# Side-chain swaps in a nanobody against a Chloroflexota CSD protein

The target was a cold-shock domain (CSD) protein from Chloroflexota, possibly one domain of a longer chain: MPKGTIRRLMERGFGFIKTEEEKDFFFHRNDLEGVEFASLNEGQEVEFEKGQGQDGRPKAVKVRLTETQADDDSGDNGGDDGG

The starting binder was a 126-residue nanobody: EVQLVESGGGLVQPGGSLRLSCAASGRTSSIKVMAWYRQAPGKGRELVAGISSGGSTDYADSVKGRFTISRDNAKNTLYLQMNSLRPEDTAVYYCAADSEDLFGYLEEYGGLIDYWGQGTLVTVSS

Predicted starting complex, target first:
Amino acid sequence: MPKGTIRRLMERGFGFIKTEEEKDFFFHRNDLEGVEFASLNEGQEVEFEKGQGQDGRPKAVKVRLTETQADDDSGDNGGDDGG
Amino acid sequence: EVQLVESGGGLVQPGGSLRLSCAASGRTSSIKVMAWYRQAPGKGRELVAGISSGGSTDYADSVKGRFTISRDNAKNTLYLQMNSLRPEDTAVYYCAADSEDLFGYLEEYGGLIDYWGQGTLVTVSS
């Protein structure tokens, strides 16, 4: 499963993922799974599938955050009584 | 909104020079990248040159050493100096600008650019 790091997020609802490859992968918010575009931050790790747009250019599809997120739900402790 | 108006196109002999201008108006303070694209008859639109708000430049291989992109921030005007023109440079030249910093992505992702001029024709022919 390809992995990368969000390098750029653009206000118009698209972004670019840095990978080990030389060029970044484009993604559109419509290709996100399990996360809203507005909740993303640059530097977050994602997994994705390699796809192609209708013009034949590569893009990232089925883009989702990896389980190692830095937000308040790190690990599985979200929802505990805060105790 | 941003409006872009190109000028300076025309007919020139091979080996000649032209300077294209693109006047930007409207919310020009939001522009983070500008570029020149061209489209020859029967071909897709291609990047010629781009410039970031910080002054970094990028050029298509086919024009390196012959064309120079520059920008006058005080006048909100983008220029393309074209030297040593060849018949294959014949195209409609389009000014492009975007409020997102797409520098580095202009060649593969120019379709994401929001603001476009209407184009100026350059014909290189004897």
């Amino acid at each position: 499963m390809p992995k990368g790091t969000i390098r750029r997020l653009m206000e118009r609802g698209f972004g670019f993922i840095k990978t080990e490859e030389e060029k970044d992968f484009f993604f559109h918010r419509n290709d996100l799974e399990g996360v809203e575009f507005a909740s993303l931050n640059e530097g977050q790790e994602v997994e994705f599938e390699k796809g192609q747009g209708q013009d034949g250019r590569p893009k990232a599809v089925k883009v989702r955050l990896t389980e190692t997120q830095a937000d308040d739900d790190s690990g599985d402790n979200g929802g505990d009584d805060g105790g | 909104e941003v409006q872009l108006v190109e000028s300076g196109g025309g007919l020139v002999q091979p080996g000649g020079s032209l300077r294209l201008s693109c006047a930007a108006s409207g919310r020009t303070s939001s522009i983070k990248v500008m570029a020149w694209y061209r489209q020859a008859p029967g071909k897709g639109r291609e990047l010629v040159a781009g410039i970031s708000s910080g002054g970094s430049t990028d050029y298509a291989d086919s024009v390196k050493g012959r064309f120079t992109i520059s920008r006058d921030n005080a006048k909100n005007t983008l220029y393309l100096q074209m030297n040593s023109l060849r018949p294959e440079d014949t195209a409609v030249y389009y000014c492009a600008a975007d409020s997102e910093d797409l520098f580095g992505y202009l060649e593969e992702y120019g379709g994401l650019i929001d603001y476009w001029g209407q184009g100026t024709l350059v014909t290189v022919s004897s």

The target site centred on Phe14, Phe16 and Phe26, an aromatic patch on the strands. Around it lay Met10, Pro58, the acidic Glu11 and Asp24, and a basic rim that included Arg8, Arg12, Lys23, Arg57 and Lys59. The nanobody met this surface with its CDR3 loop, which held every binder residue discussed here, from position 98 to 114. Numbering is sequential along each chain and follows no antibody scheme.

All structures and binding effects were computed, and none was measured. Each round was built on, and compared with, the best design so far, called the current lead.

## Round 1: Glu100Tyr and Leu112Ser

Swapping Glu100 for tyrosine and Leu112 for serine greatly reduced predicted binding. Glu100 had hydrogen-bonded to the target backbone at Glu11 and Arg12, while Leu112 had rested against the target's Phe14 and Phe26. The variant could not be placed reliably, and losing either the polar anchor or the hydrophobic cover might have been responsible.

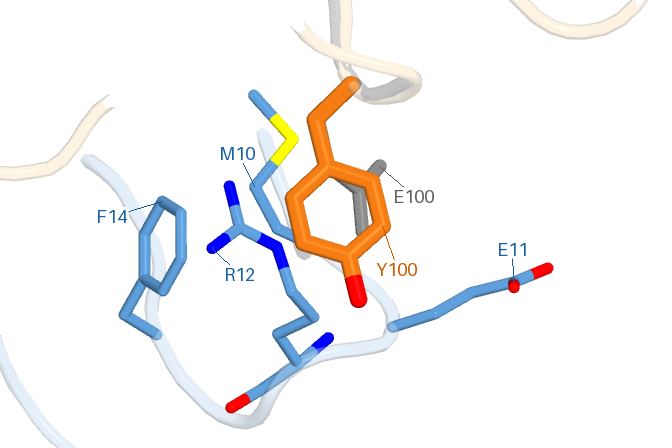
Glu100Tyr is overlaid on the lead's pose, with the old side chain in gray, the new one in orange and target residues Met10, Glu11, Arg12 and Phe14 in blue. Dashes in these pictures mark polar contacts in a single prediction; the description keeps to bonds found in a majority of the models.

## Round 2: Glu108Trp and Tyr109Phe

Glu108Trp with Tyr109Phe was strongly disfavored by the calculation. In the lead, Glu108 formed a salt bridge with target Lys23, and Tyr109 hydrogen-bonded to the backbone of target Pro58. The swaps removed both the charge and the hydroxyl, so their effects could not be separated, and no dependable structure emerged.

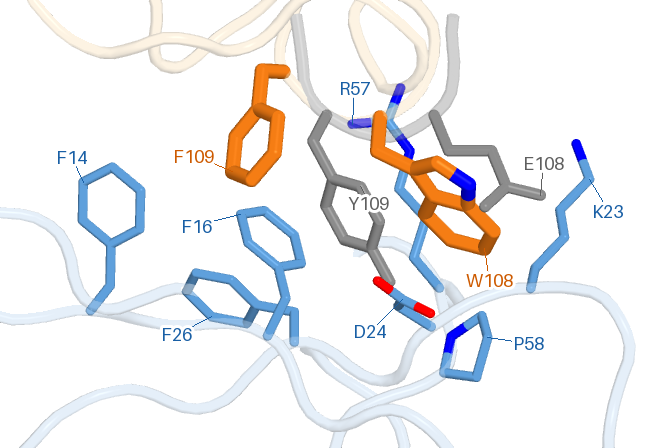
Glu108Trp and Tyr109Phe are superimposed on the lead's pose near target Phe16, Lys23, Phe26 and Pro58.

## Round 3: Glu100Leu

The single swap Glu100Leu ranked far lower. Leucine had the bulk to lie against target Met10, but its side chain could not accept hydrogen bonds from the neighbouring backbone. This suggested that the position needed its polar group, although the variant's placement was uncertain.

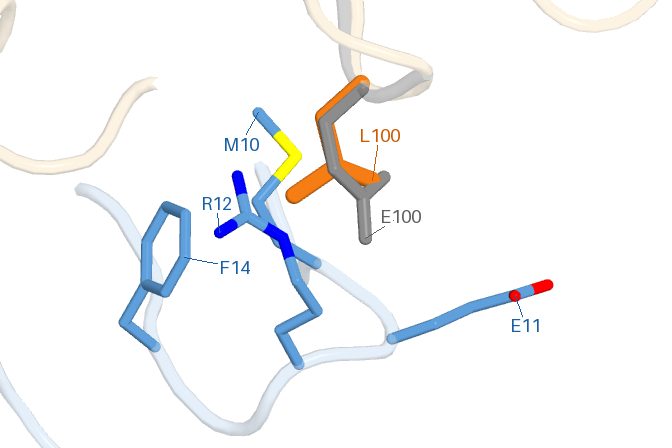
Glu100Leu is laid onto the lead's pose beside target Met10, Glu11 and Arg12.

## Round 4: Asp98Trp

Asp98Trp was predicted to diminish binding sharply. The small aspartate had formed a salt bridge with target Arg12. A bulky, neutral indole could not keep that charge pairing and may also have crowded the loop, but no trustworthy pose was available to check this.

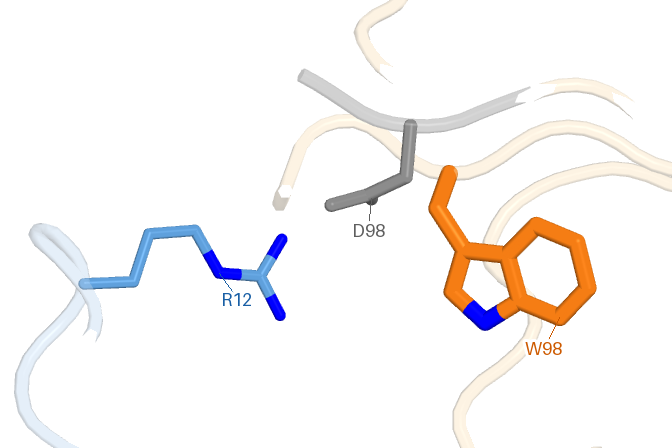
Asp98Trp is shown with target Arg12.

## Round 5: Tyr109His

With Tyr109His, predicted binding was reduced. Histidine still lay against the target's Phe16 and Phe26, but the hydrogen bond moved from the backbone of target Pro58 to that of Asp24. The smaller, more polar ring probably covered the phenylalanines less well.

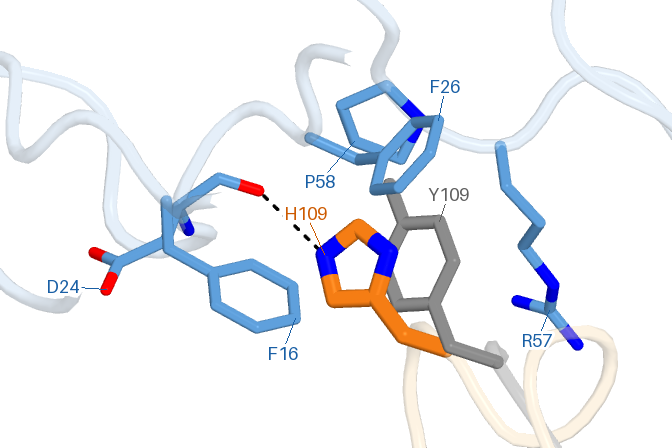
Tyr109His appears among target Phe16, Asp24, Phe26 and Pro58.

## Round 6: Tyr105Arg and Glu108Ala

The combination of Tyr105Arg and Glu108Ala ranked far below the current lead. Tyr105 had nestled against target Arg8, Phe16 and Asp24, hydrogen-bonding to the last, and Glu108 had paired with target Lys23. The new contacts were unresolved. Both swaps made the loop more positive, plausibly a poor match for the basic rim.

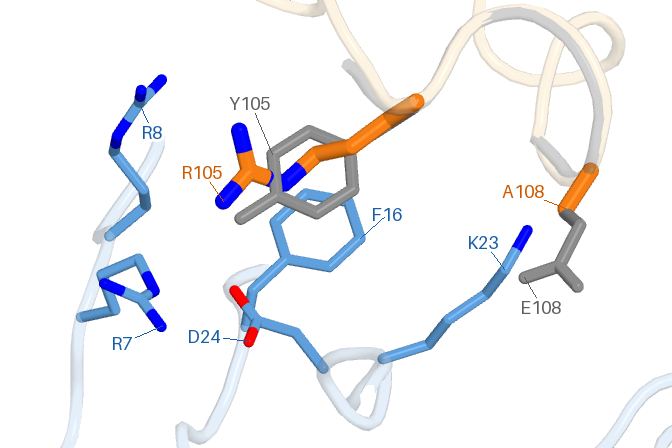
Tyr105Arg and Glu108Ala are overlaid on the lead's pose near target Arg8, Phe16, Lys23 and Asp24.

## Round 7: Asp98Tyr and Tyr109Val

Asp98Tyr together with Tyr109Val cut predicted binding severely. One swap removed the acid that paired with target Arg12, and the other removed the ring that met target Phe16 and Phe26. Either loss could have mattered, and the calculation settled on no clear arrangement.

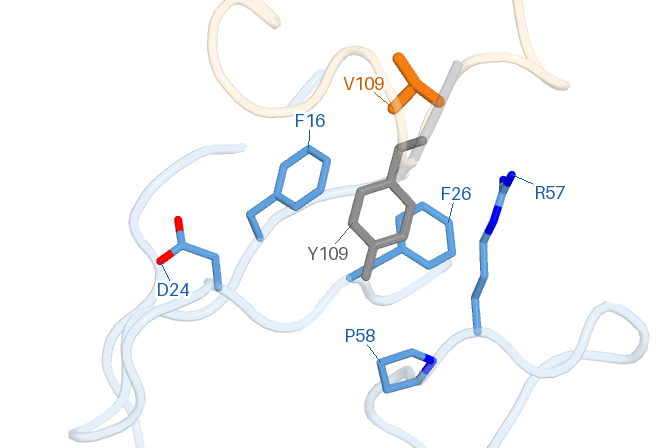
Tyr109Val is set on the lead's pose beside target Phe16, Phe26 and Pro58.

## Round 8: Tyr109Leu

Tyr109Leu was heavily disfavored. Leucine remained hydrophobic but lacked tyrosine's flat face, reach and hydroxyl. Although its contacts could not be established, the result implied that hydrophobicity alone was not enough opposite the target's Phe16 and Phe26.

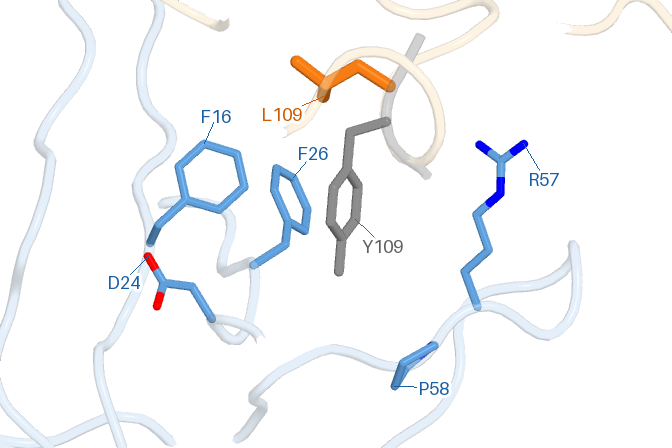
Tyr109Leu is superimposed on the lead's pose with target Phe16, Phe26 and Pro58.

## Round 9: Tyr109Gln

Changing Tyr109 to glutamine left predicted binding much reduced. An amide could in principle have supplied a hydrogen bond like the one to target Pro58, but it offered no aromatic ring. The pose was unreliable, so the need for a ring remained an inference, supported by histidine's milder penalty.

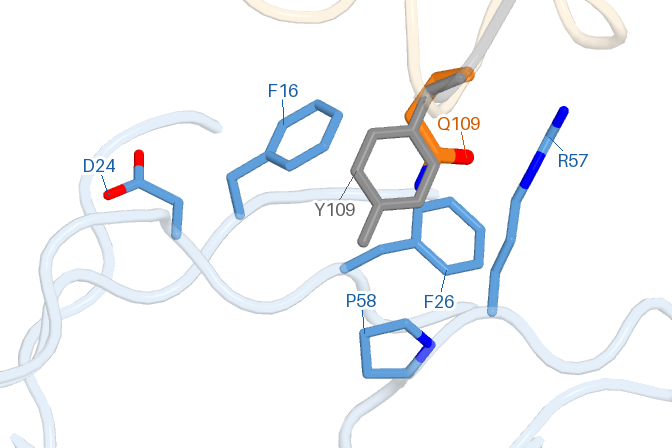
Tyr109Gln is laid onto the lead's pose near target Phe16, Asp24, Phe26 and Pro58.

## Round 10: Tyr105Val and Leu112Asp

Tyr105Val plus Leu112Asp ranked far lower. Valine could not reproduce the tyrosine's hydrogen bond to target Asp24, and aspartate put a charge where leucine had covered target Phe14 and Phe26. Burying an unpaired charge is generally costly, but with paired swaps and no credible structure, the cause stayed open.

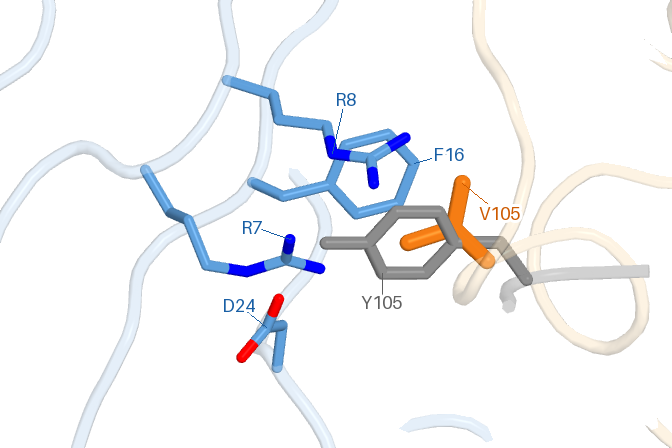
Tyr105Val is shown with target Arg7, Arg8, Phe16 and Asp24.

## Round 11: Glu108Lys

The charge reversal Glu108Lys was predicted to diminish binding. It replaced the salt-bridge partner of target Lys23 with another positive group. Lost attraction, perhaps with added repulsion, was a likely explanation, though the lysine's location was uncertain.

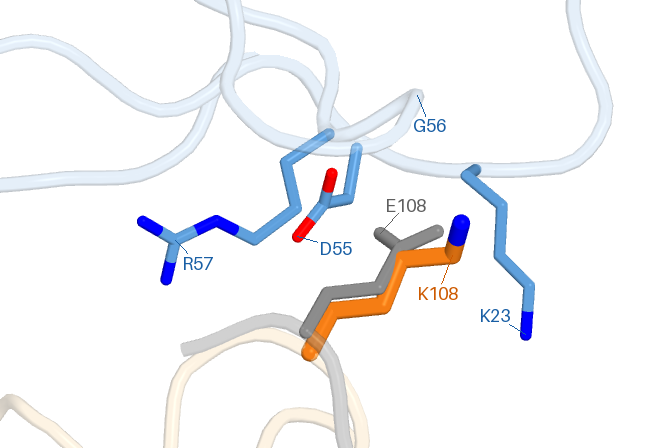
Glu108Lys appears beside target Lys23, Asp55, Gly56 and Arg57.

## Round 12: Asp101Tyr and Tyr109Ile

Pairing Asp101Tyr with Tyr109Ile greatly reduced predicted binding. Asp101 had bonded to target Arg8 through its own backbone, which a new side chain need not disturb, whereas isoleucine removed the ring at 109. Earlier rounds made the ring the likelier cause, but this poorly defined complex could not clear Asp101Tyr.

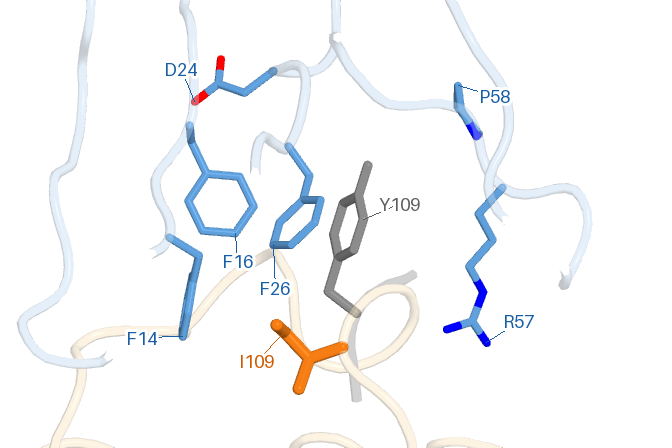
Tyr109Ile is overlaid on the lead's pose among target Phe14, Phe16, Phe26 and Pro58.

## Round 13: Tyr109Trp

Tyr109Trp greatly improved predicted binding, and the variant became the current lead. Tryptophan kept contact with target Phe16 and Phe26 and also reached Arg57 and Lys59. The hydrogen bond to target Pro58 disappeared, as did the contact between binder Leu102 and target Phe16. The broad indole, well suited to lying against both aromatic rings and long basic side chains, apparently more than repaid those losses.

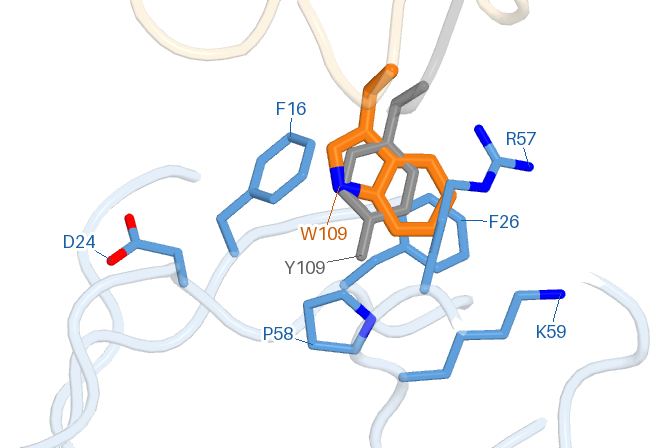
Tyr109Trp is shown with target Phe16, Phe26, Arg57, Pro58 and Lys59.

## Round 14: Glu100Leu

Repeated on the lead carrying Trp109, Glu100Leu again ranked far lower. Here Glu100 had formed a salt bridge with target Arg12 as well as bonding to the target backbone. The leucine variant had no well-defined pose, and better packing at 109 evidently did not make the carboxylate dispensable.

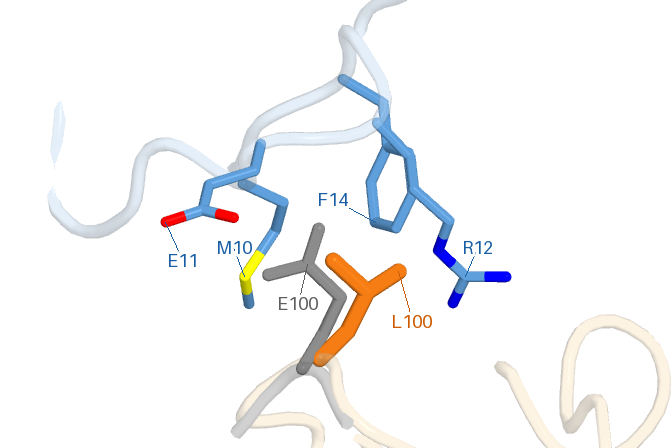
Glu100Leu is set on the lead's pose near target Met10, Glu11, Arg12 and Phe14.

## Round 15: Glu100Asp

Glu100Asp left predicted binding essentially unchanged, and the lead kept its glutamate. Aspartate retained the salt bridge to target Arg12 and the hydrogen bond to the backbone of target Glu11. It lost the packing and backbone bond with Arg12 and sat near Glu11's like charge. Set beside the leucine result, this suggested that the carboxylate mattered more than chain length.

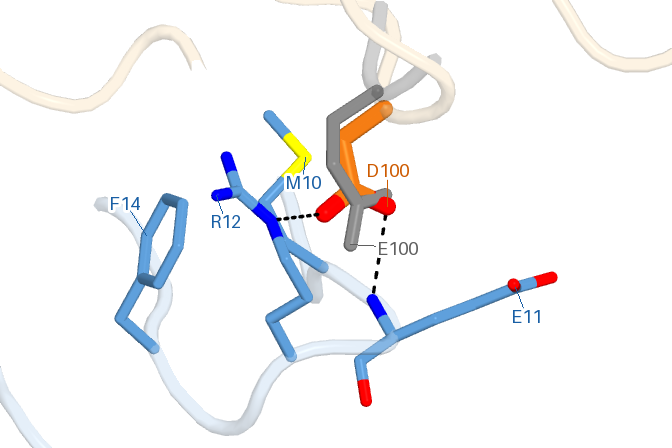
Glu100Asp appears with target Met10, Glu11, Arg12 and Phe14.

## Round 16: Gly104Asp and Glu108Asp

Gly104Asp with Glu108Asp was favored by the calculation, and both swaps joined Trp109 in the current lead. Gly104 had made no consistent contact, whereas Asp104 formed a salt bridge with target Arg8. Asp108 still paired with target Lys23 and lay against Arg57, though its backbone hydrogen bond to Arg57 was gone. Meanwhile, binder Asp114 came to rest against target Arg12, and Glu100 stopped packing there. The new salt bridge was a plausible source of the gain, but neither swap was tested alone.

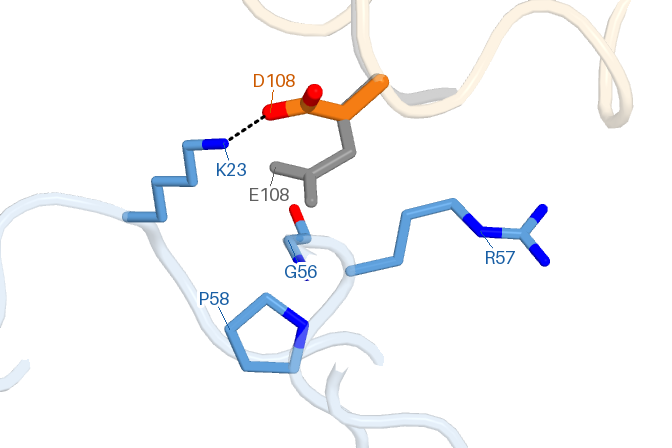
Glu108Asp is shown beside target Lys23, Gly56, Arg57 and Pro58.

## Round 17: Glu100Val and Asp101Glu

Glu100Val and Asp101Glu together were predicted to diminish binding steeply. Valine touched target Met10 and Arg12 but made none of glutamate's hydrogen bonds to the target backbone. Position 101 only grazed the target before and after. Binder Tyr105 gained contact with target Met10, while Trp109 lost target Lys59. The missing carboxylate at 100 fitted earlier results, although Asp101Glu may have contributed.

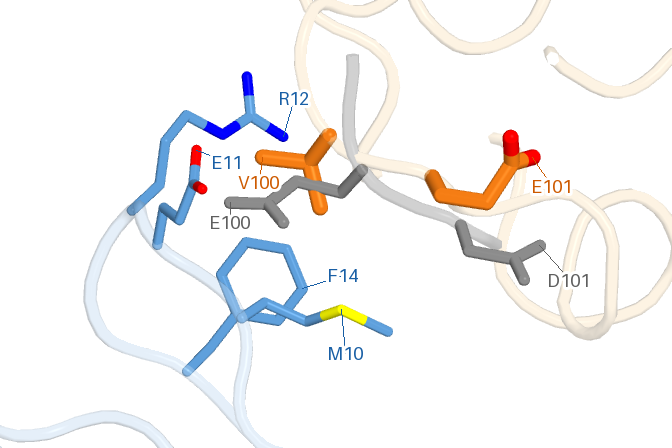
Glu100Val and Asp101Glu appear near target Met10, Glu11, Arg12 and Phe14.

## Round 18: Trp109Tyr

The reversion Trp109Tyr ranked far below the current lead. Tyrosine still met target Phe16 and Phe26 and hydrogen-bonded to the backbone at Asp24 and Pro58, but it gave up the packing against Arg57 and Lys59. Broad surface contact seemed to be worth more here than added hydrogen bonds.

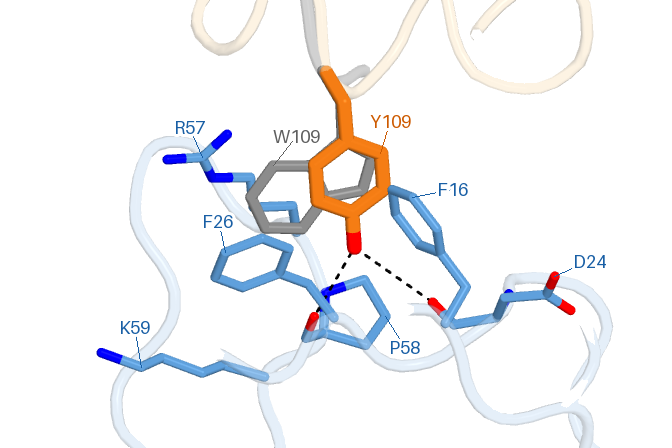
Trp109Tyr is shown among target Phe16, Asp24, Phe26, Arg57, Pro58 and Lys59.

## Round 19: Leu102Val

Leu102Val reduced predicted binding. Leucine had leaned on target Phe14, while valine only brushed target Met10. The shorter side chain was probably unable to reach the aromatic patch.

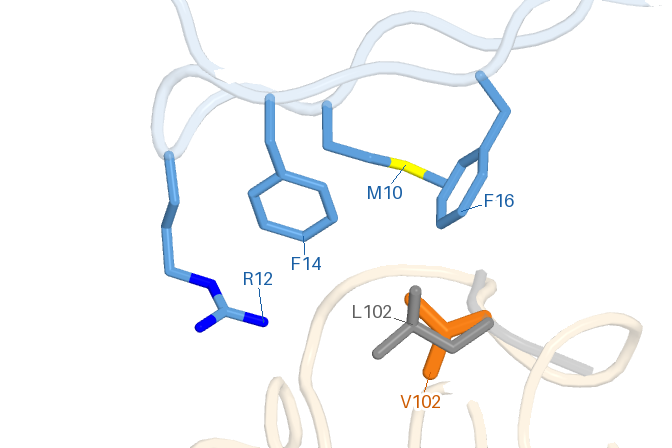
Leu102Val appears with target Met10, Arg12, Phe14 and Phe16.

## The final design: Gly104Asp, Glu108Asp and Tyr109Trp

The best design was the lead from round 16, carrying Gly104Asp, Glu108Asp and Tyr109Trp. It ranked far higher than the starting nanobody, and its interface was predicted with confidence.

Its sequence was: EVQLVESGGGLVQPGGSLRLSCAASGRTSSIKVMAWYRQAPGKGRELVAGISSGGSTDYADSVKGRFTISRDNAKNTLYLQMNSLRPEDTAVYYCAADSEDLFDYLEDWGGLIDYWGQGTLVTVSS

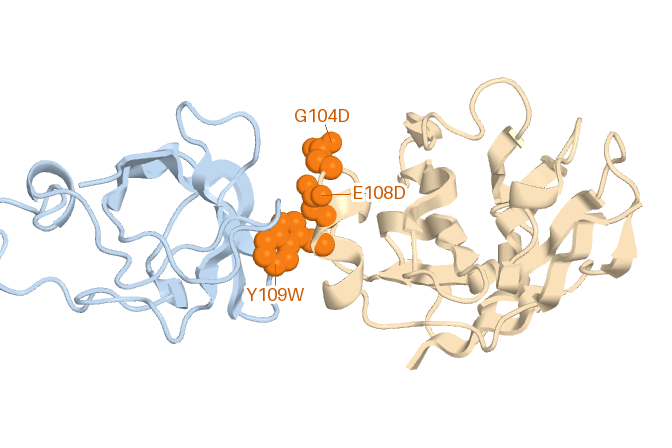
The final complex is shown with the target in pale blue, the binder in pale orange and the side chains changed by Gly104Asp, Glu108Asp and Tyr109Trp as orange spheres.

## What the predictions favored against this target

Over the target's aromatic patch, the predictions favored large side chains with broad nonpolar surfaces. The clearest case was binder position 109, where tryptophan spanned target Phe16, Phe26, Arg57 and Lys59. Tyrosine ranked well below it and histidine lower still, while leucine and glutamine fell far below tyrosine. At 102, leucine reached target Phe14 and was preferred to valine. Binder Tyr105 and Leu112 completed the cover, though they were only changed in paired swaps, so their individual worth remained uncertain.

Around the rim, the calculation favored acids. Binder position 100 did best with a carboxylate, either glutamate or aspartate, facing the target backbone around Glu11 and Arg12. The binder's Asp98, Asp104 and Asp108 paired with the target's Arg12, Arg8 and Lys23, respectively, with the last two swaps supported only as a pair.

The changes to avoid, by these predictions, were hydrophobic replacements for the acids at 98 and 100, a positive charge at 108, a shorter side chain at 102, and a smaller or non-aromatic one at 109.